Biochemist: The target is a DUF2726 domain-containing protein from Gilliamella apicola: MTKPEQILFDRLKKAYPQENYTIGYKVALNRLVKPKHPNNKKRFELSKKIGSKSIDFVITDLSSKLLFLIELDDNSHNNQNAQKRALQKNKILENAGLKLYRFNVKSMPTVDELKVLLQNKEKSISA

The starting binder is an antibody Fv, numbered sequentially along each chain: VH: QVQLVQSGAEMKKPGSSVKVSCKASGGDFLLNIYDWVRQAPGQGLEWMGGIYPMRGTTKYAEKFQGRLTITADRATNTAYMELSSLRFEDTAIYYCARKDPGNIYKQYYPYWGQGTLVTVSS VL: DIVMTQSPLSLPVTPGEPASISCRSNQSYLNSDGFIVVNWYLQRPGQSPQVLIYFISNRLPGVPDRFSGSGSGTDFTLKISRVEAEDVGVYYCMQLPDNIATFGPGTKVDIK

Here is the predicted structure of the unmutated complex.
């Protein structure tokens, strides 16, 4: 866990108390999504693509219901390959209907901002 | 389902002020930036300014500095713009648009209000 | 200051034919994260703008694959491989220098 990741993880623990939530670190993407395609061979190829990827932080309730996915980005990479990989991951998650929040290391969310995230999710569930 | 619903059309006289509202639904009001973009008849899109409600920070285009005020009301999930000292050239459709405050891969406006026509005439 | 231009400003097309719209900025601009961020919007008659392409070449969900974006530096292109009637409207390129949205003047695509 990098220093910025440790800082965010500590804030996540304060915002999402472990008596009510589970915080996963570096969760394999294939544990979160299954590829959908009518052709079995193409589904397998998509599964391979997904299986090499992970999500920095995953928040679930105690019944293992997925609430949020969180990625912490570092802008030290000035290359198109990193951008391409991140955009591909975003597309996979969008197609699966999973909510991804991205934060930058230069502007990490505060504990209060993280708590607002949870409040909005609970209101969204009631709608 | 994110939705931005704006207040209705306004008829105004030169020198007066107009306040346009943009009510957000579908969650996440505090954690998104709400920008205002206008379009004069037959013209292109012009960015005016915006607000990030969670931090209360605003930004204004230089040409509107001094007569544009952008606010947000977290109780009603509504962003507002108020443009004072109206001139004939302020006749335009005024749009609110939502963008992500921090995601470097989402530097665009996926959600727009329906637009509010403000007509300035004597 | 970033100045965006578009060519052509008016583009009459025959349905089924390709269309190409050029966007040019007066200088190469990297956002605070070191990326060139160019987006393309379509405004259909009587509608709000809608984003089609972000980060030069990435289509939003639901955008048909007949739309493609390309470019680098100061020169960017939006292509429509086969124009359909629903593609009529004004196309804008846009950048976000310092989080200030800067739109090109627009290209009106119309059926001739």
């Amino acid at each position: 866990m990098t220093k910025p990741e440790q800082i965010l993880f500590d804030r996540l623990k304060k915002a999402y108390p472990q008596e009510n939530y589970t915080i996963g670190y570096k969760v394999a993407l294939n544990r979160l999504v299954k590829p959908k395609h009518p052709n079995n061979k193409k589904r397998f190829e998509l599964s391979k693509k997904i299986g090499s990827k992970s999500i920095d932080f995953v928040i679930t309730d105690l019944s293992s219901k997925l609430l949020f996915l969180i990625e912490l980005d570092d802008n030290s990479h000035n290359n198109q390959n990193a951008q391409k990989r991140a955009l591909q991951k975003n597309k996979i998650l969008e197609n699966a209907g999973l909510k991804l929040y991205r934060f930058n290391v230069k502007s990490m969310p505060t504990v209060d901002e993280l708590k607002v995230l949870l409040q909005n999710k609970e209101k969204s569930i009631s709608a | 389902q994110v939705q931005l619903v704006q207040s209705g059309a306004e008829m105004k006289k030169p020198g007066s002020s107009v306040k346009v509202s943009c009510k957000a639904s579908g969650g996440d009001f505090l954690l998104n930036i709400y920008d205002w973009v206008r379009q004069a008849p037959g013209q292109g899109l012009e960015w005016m300014g915006g607000i990030y409600p969670m931090r209360g920070t605003t930004k204004y285009a230089e040409k509107f500095q001094g007569r544009l005020t952008i606010t947000a009301d977290r109780a009603t999930n509504t962003a507002y713009m108020e443009l004072s000292s109206l001139r004939f050239e302020d006749t335009a459709i005024y749009y609110c648009a939502r963008k992500d405050p921090g995601n470097i891969y989402k530097q665009y406006y996926p959600y727009w209000g329906q637009g509010t026509l403000v007509t300035v005439s004597s | 200051d970033i100045v965006m231009t578009q060519s052509p400003l008016s583009l009459p097309v025959t349905p089924g034919e390709p269309a190409s719209i050029s966007c040019r900025s007066n200088q190469s601009y990297l956002n605070s994260d070191g990326f060139i961020v160019v987006n393309w919007y379509l405004q259909r008659p009587g509608q709000s703008p809608q984003v089609l392409i972000y980060f030069i070449s990435n289509r939003l969900p639901g955008v048909p694959d007949r739309f493609s974006g390309s470019g680098s530096g100061t020169d960017f292109t939006l292509k429509i491989s086969r124009v359909e009637a629903e593609d009529v409207g004004v196309y804008y390129c846009m950048q976000l220098p310092d989080n200030i949205a800067t739109f090109g003047p627009g290209t009106k695509v119309d059926i001739k």

Where do they meet?

Structural biologist: Every structure and binding outcome here is a model's prediction, with no assay behind it. The heavy-chain CDR-H1 and CDR-H2 loops cover the target helix bearing Glu113, Val116 and Leu117. Heavy-chain Tyr105 and several light-chain aromatics gather on another target helix, around Gln83 and Leu87, while CDR-H3 also reaches target Arg102 on a strand.

Biochemist: With that as our reference, what do heavy-chain D28N and light-chain D33N do together?

Structural biologist: Predicted binding is much stronger, and this variant becomes the reference. Heavy-chain Asp28 hydrogen-bonds to target Asn120; its replacement packs there and makes a backbone hydrogen bond. Light-chain residue 33 leaves target Asn75 for a backbone hydrogen bond with Asn78. The pose shifts, pairing the backbones of heavy-chain Gly102 and Ile104 with that of target Arg102. Shedding two negative charges may ease burial of these loops, but neither mutation can take the credit alone.

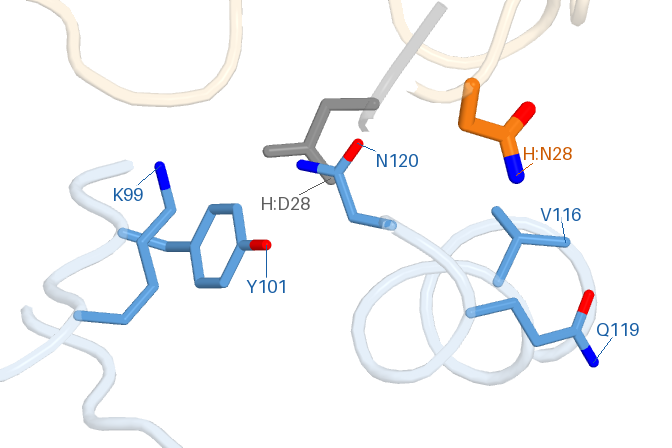
Heavy-chain D28N near target Val116 and Asn120, with the old side chain gray, the new one orange and target residues blue. Each close-up shows one of several predicted models, with close polar atoms joined by dashes; only those that persist from model to model count as bonds in the text.

Biochemist: What about heavy-chain Y105F?

Structural biologist: It is predicted to be severely damaging. The tyrosine, in CDR-H3, lies against target Gln83, Ala86, Leu87 and Arg102, whereas the variant cannot be placed reliably. Only a hydroxyl is removed, so that group appears important, though the packing doesn't reveal why.

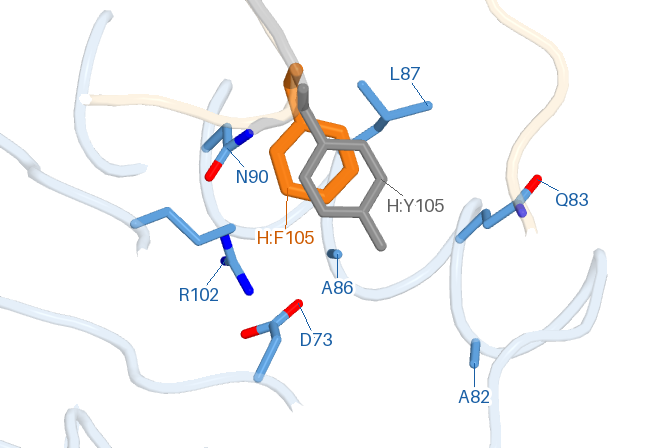
Heavy-chain Y105F laid onto the reference pose, among target Gln83, Ala86, Leu87 and Arg102.

Biochemist: And heavy-chain G102L with light-chain G34M?

Structural biologist: Predicted binding is much weaker. The leucine meets target Phe103, but the pose moves and both backbone bonds to target Arg102 disappear. The methionine only grazes target Asn78, where glycine makes a backbone hydrogen bond. Either mutation could be responsible.

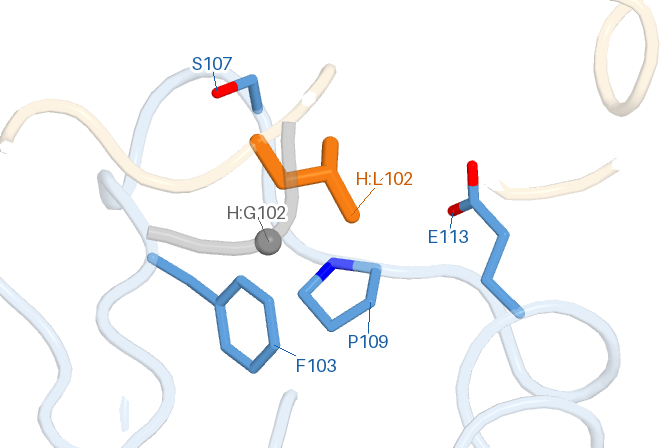
Heavy-chain G102L near target Phe103 and Pro109, with the old binder laid onto the new pose.

Biochemist: How do light-chain G34A and F35H fare?

Structural biologist: This CDR-L1 pair weakens predicted binding. Alanine rests against target Asn78 and makes a backbone hydrogen bond with Gln83. Phenylalanine covers both those residues, while histidine keeps only Gln83. The smaller, more polar ring may fit less well, though its effect isn't isolated.

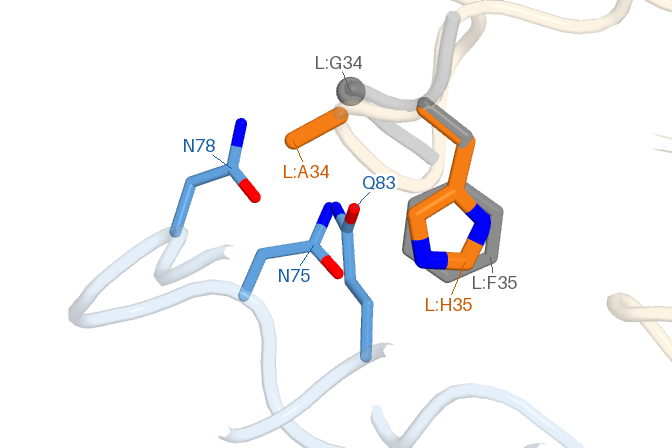
Light-chain G34A and F35H beside target Asn75, Asn78 and Gln83.

Biochemist: What does light-chain G34Q do?

Structural biologist: It is predicted to be advantageous and joins the reference. Glutamine gives up glycine's backbone bond to target Asn78, merely brushing it and Asn75, and heavy-chain Leu31 loses its packing against target Asn120. These contacts don't explain the gain.

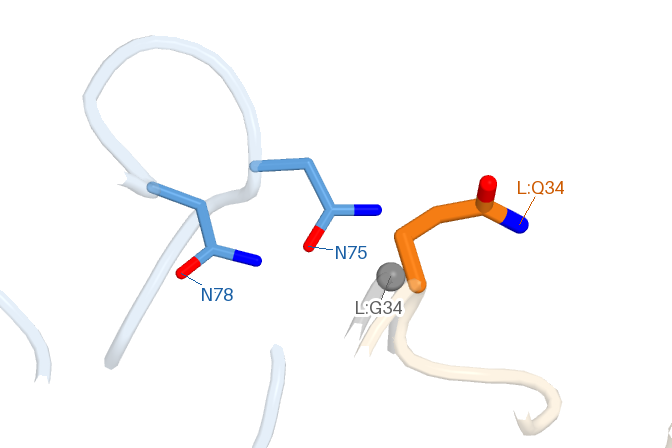
Light-chain G34Q beside target Asn75 and Asn78.

Biochemist: And heavy-chain G102M?

Structural biologist: Predicted binding is about the same, so the reference stays. Methionine contacts target Phe103, and heavy-chain Arg55 gains a hydrogen bond to the backbone of target Met108. The backbone pairing with target Arg102 is lost, so gains and losses may cancel.

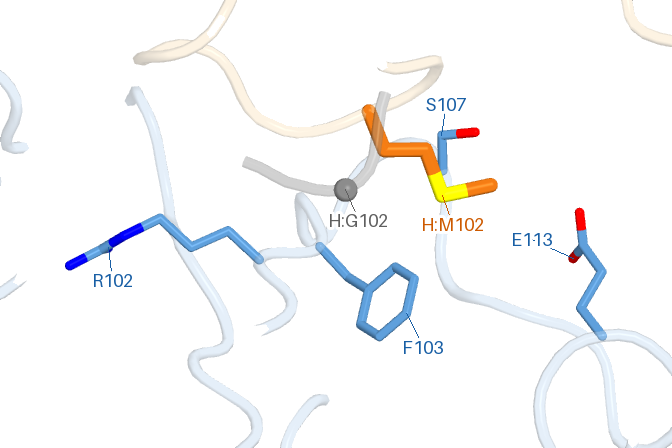
Heavy-chain G102M near target Arg102 and Phe103, with the old binder laid onto the new pose.

Biochemist: What happens with heavy-chain N103Y and Y111F?

Structural biologist: Together they are predicted to be highly damaging. In the reference, heavy-chain Asn103 leans on target Arg102 and heavy-chain Tyr111 hardly reaches target Glu122. The variant has no dependable pose. A bulky ring might crowd the target strand, but the two effects can't be separated.

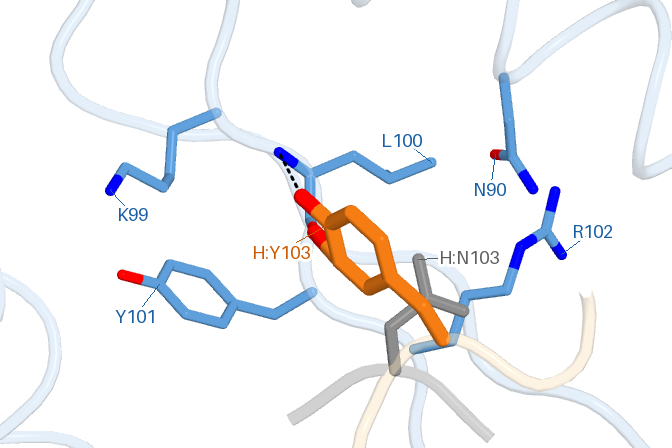
Heavy-chain N103Y near target Leu100, Tyr101 and Arg102.

Biochemist: How about heavy-chain G102F?

Structural biologist: Predicted binding is stronger, making this the reference. The pose shifts and the backbone pairing with target Arg102 goes, but the ring settles against target Phe103, Pro109 and Glu113. Heavy-chain Leu31 and Met54 add helix contacts, and heavy-chain Arg55 bonds to the backbone of target Met108. A broad aromatic face plausibly repays the lost bonds better than flexible methionine.

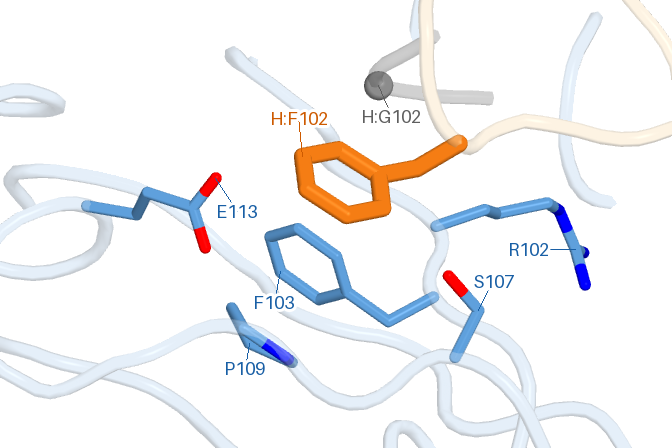
Heavy-chain G102F near target Phe103, Pro109 and Glu113, with the old binder laid onto the new pose.

Biochemist: What about light-chain Y54G?

Structural biologist: It is predicted to be tolerated, with little change, and isn't carried forward. This framework tyrosine now only skims target Leu87 and Lys91, and glycine makes no lasting contact. There seems to be little to lose.

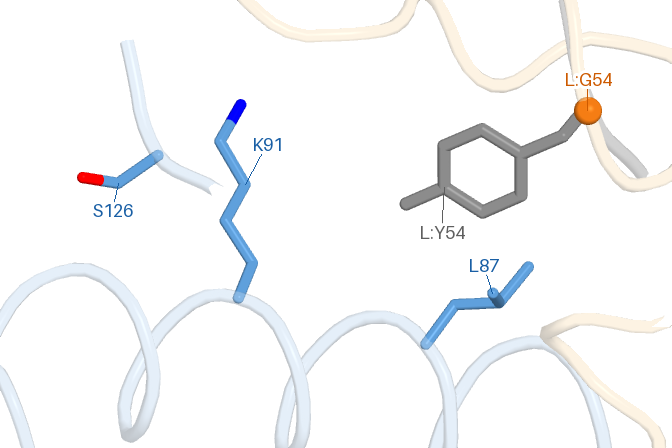
Light-chain Y54G near target Leu87, Lys91 and Ser126.

Biochemist: And heavy-chain M54Y with R98L?

Structural biologist: That variant has far weaker predicted binding. In CDR-H2, tyrosine keeps methionine's contacts with target Asp112 and Glu113 but misses Val116. In CDR-H3, leucine cannot replace arginine's salt bridge to target Glu122, which also loses heavy-chain Val2 and Asn28 as partners. Releasing that glutamate may be costly, though either mutation could contribute.

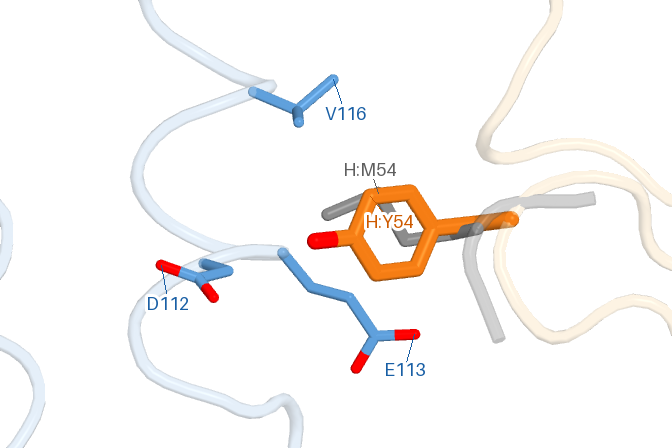
Heavy-chain M54Y beside target Asp112, Glu113 and Val116.

Biochemist: What does heavy-chain F102L give?

Structural biologist: Weaker predicted binding. Leucine still touches target Phe103 and Glu113 but misses Pro109, and heavy-chain Arg55 loses its bond to target Met108. Heavy-chain Ile104 regains its backbone bond with target Arg102, apparently too little to replace the ring's wider coverage.

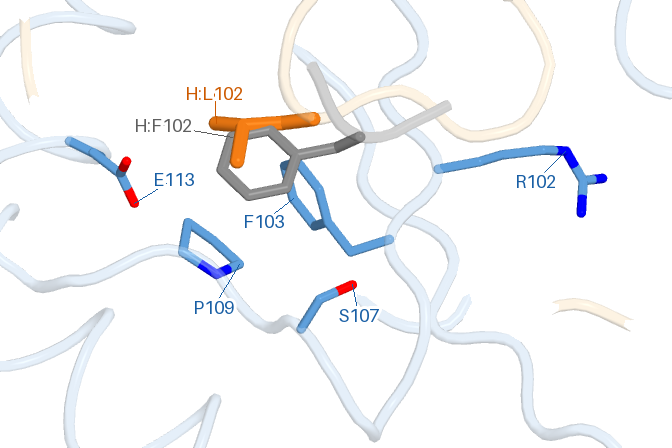
Heavy-chain F102L near target Phe103, Pro109 and Glu113.

Biochemist: And heavy-chain F102E?

Structural biologist: This mutation is predicted to be damaging. Glutamate stays against target Phe103 and hydrogen-bonds to Ser107, but gives up the packing with Pro109 and Glu113. Heavy-chain Tyr52 also loses its hydrogen bond to target Glu113. A second negative charge probably suits that neighborhood poorly.

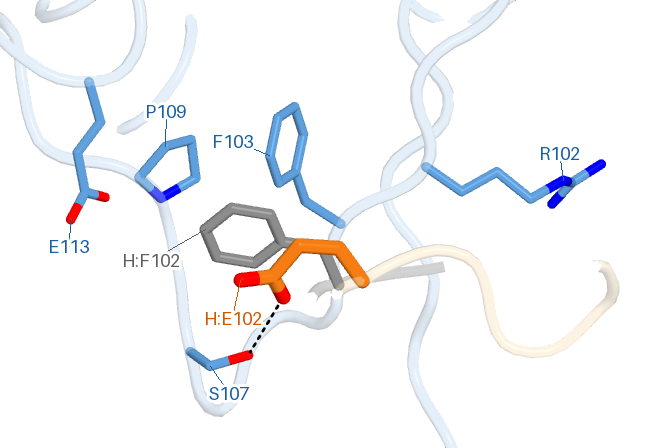
Heavy-chain F102E near target Phe103, Ser107 and Glu113.

Biochemist: How does light-chain F35M fare?

Structural biologist: Predicted binding is essentially unchanged, and the reference keeps phenylalanine. The ring's packing against target Asn78 and Gln83 gives way to glancing contacts. Light-chain Ser32 and Asn33 gain hydrogen bonds with target Lys106 and Asn104, respectively, which may compensate.

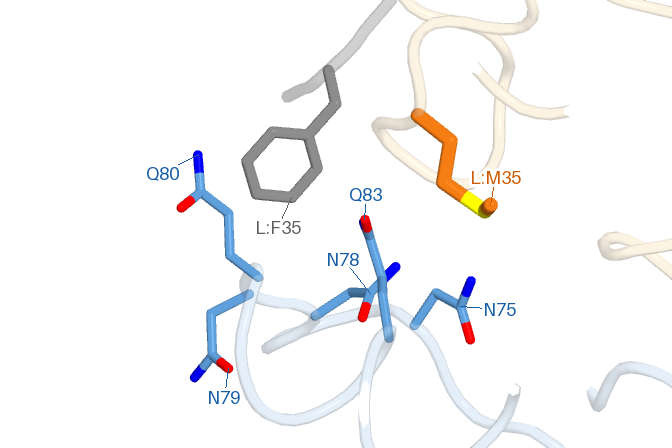
Light-chain F35M beside target Asn75, Asn78 and Gln83.

Biochemist: What about light-chain S32T?

Structural biologist: It is predicted to be neutral, so serine stays. Threonine drops serine's hydrogen bond to target Asn75 and just brushes Lys106. Light-chain Asn33 moves against target Asn75, perhaps making up the difference.

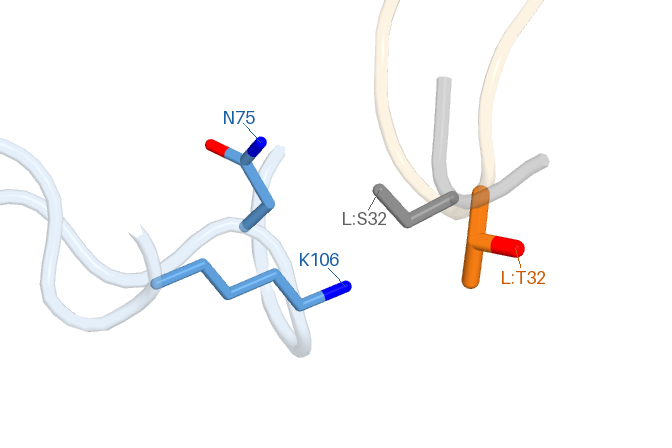
Light-chain S32T near target Asn75 and Lys106.

Biochemist: And heavy-chain Y105H together with light-chain S32T?

Structural biologist: Predicted binding is far weaker. Histidine loses tyrosine's packing along the target helix, retaining only faint contact with target Asn90 and Arg102, while threonine grazes target Asn75. Since light-chain S32T alone is tolerated, the histidine is the likely cause, perhaps being too small and polar to bridge helix and strand.

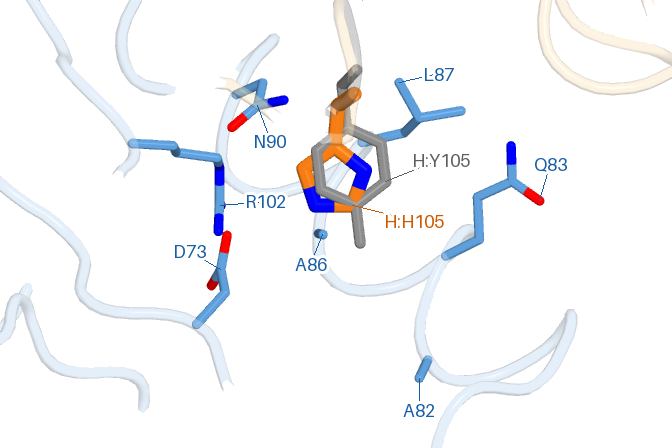
Heavy-chain Y105H among target Gln83, Leu87, Asn90 and Arg102.

Biochemist: Which design comes out best overall?

Structural biologist: The one carrying heavy-chain D28N and G102F with light-chain D33N and G34Q. Its predicted binding is much stronger than the starting design's, and its interface is confidently modelled. Its sequence is: VH: QVQLVQSGAEMKKPGSSVKVSCKASGGNFLLNIYDWVRQAPGQGLEWMGGIYPMRGTTKYAEKFQGRLTITADRATNTAYMELSSLRFEDTAIYYCARKDPFNIYKQYYPYWGQGTLVTVSS VL: DIVMTQSPLSLPVTPGEPASISCRSNQSYLNSNQFIVVNWYLQRPGQSPQVLIYFISNRLPGVPDRFSGSGSGTDFTLKISRVEAEDVGVYYCMQLPDNIATFGPGTKVDIK

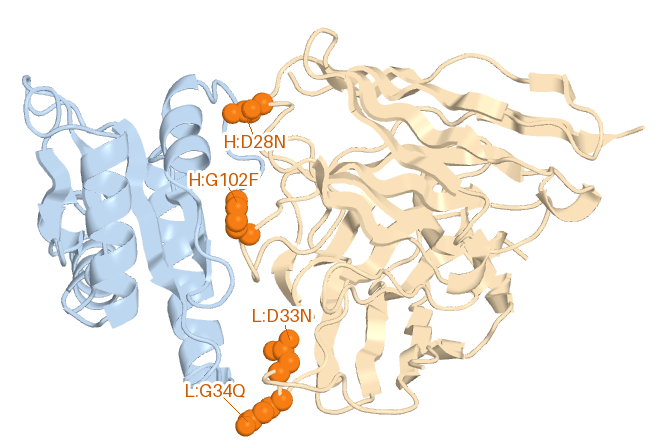
The whole final complex, with the target pale blue, the binder pale orange and side chains that differ from the start as orange spheres.

Biochemist: So what does this target want from a binder?

Structural biologist: The predictions favor two aromatic anchors in CDR-H3. Heavy-chain Tyr105 spans target Gln83, Ala86, Leu87 and Arg102, and even phenylalanine is a poor substitute. Heavy-chain Phe102 covers target Phe103, Pro109 and Glu113, outperforming glycine, leucine and glutamate.

Around them, the favored design sets hydrophobic heavy-chain Leu31 and Met54 against target Val116. Heavy-chain Arg55, Arg98 and Lys106 form salt bridges with target Glu113, Glu122 and Glu94, respectively, though none is tested alone. Neutral asparagines at heavy-chain 28 and light-chain 33 are jointly preferred to aspartates, and glutamine is favored at light-chain 34. Light-chain 32, 35 and 54 have some latitude, accepting threonine, methionine and glycine, respectively.

The predictions argue against shrinking either aromatic anchor or putting an acid at heavy-chain 102. They also disfavor heavy-chain N103Y with Y111F, heavy-chain M54Y with R98L, and light-chain G34A with F35H.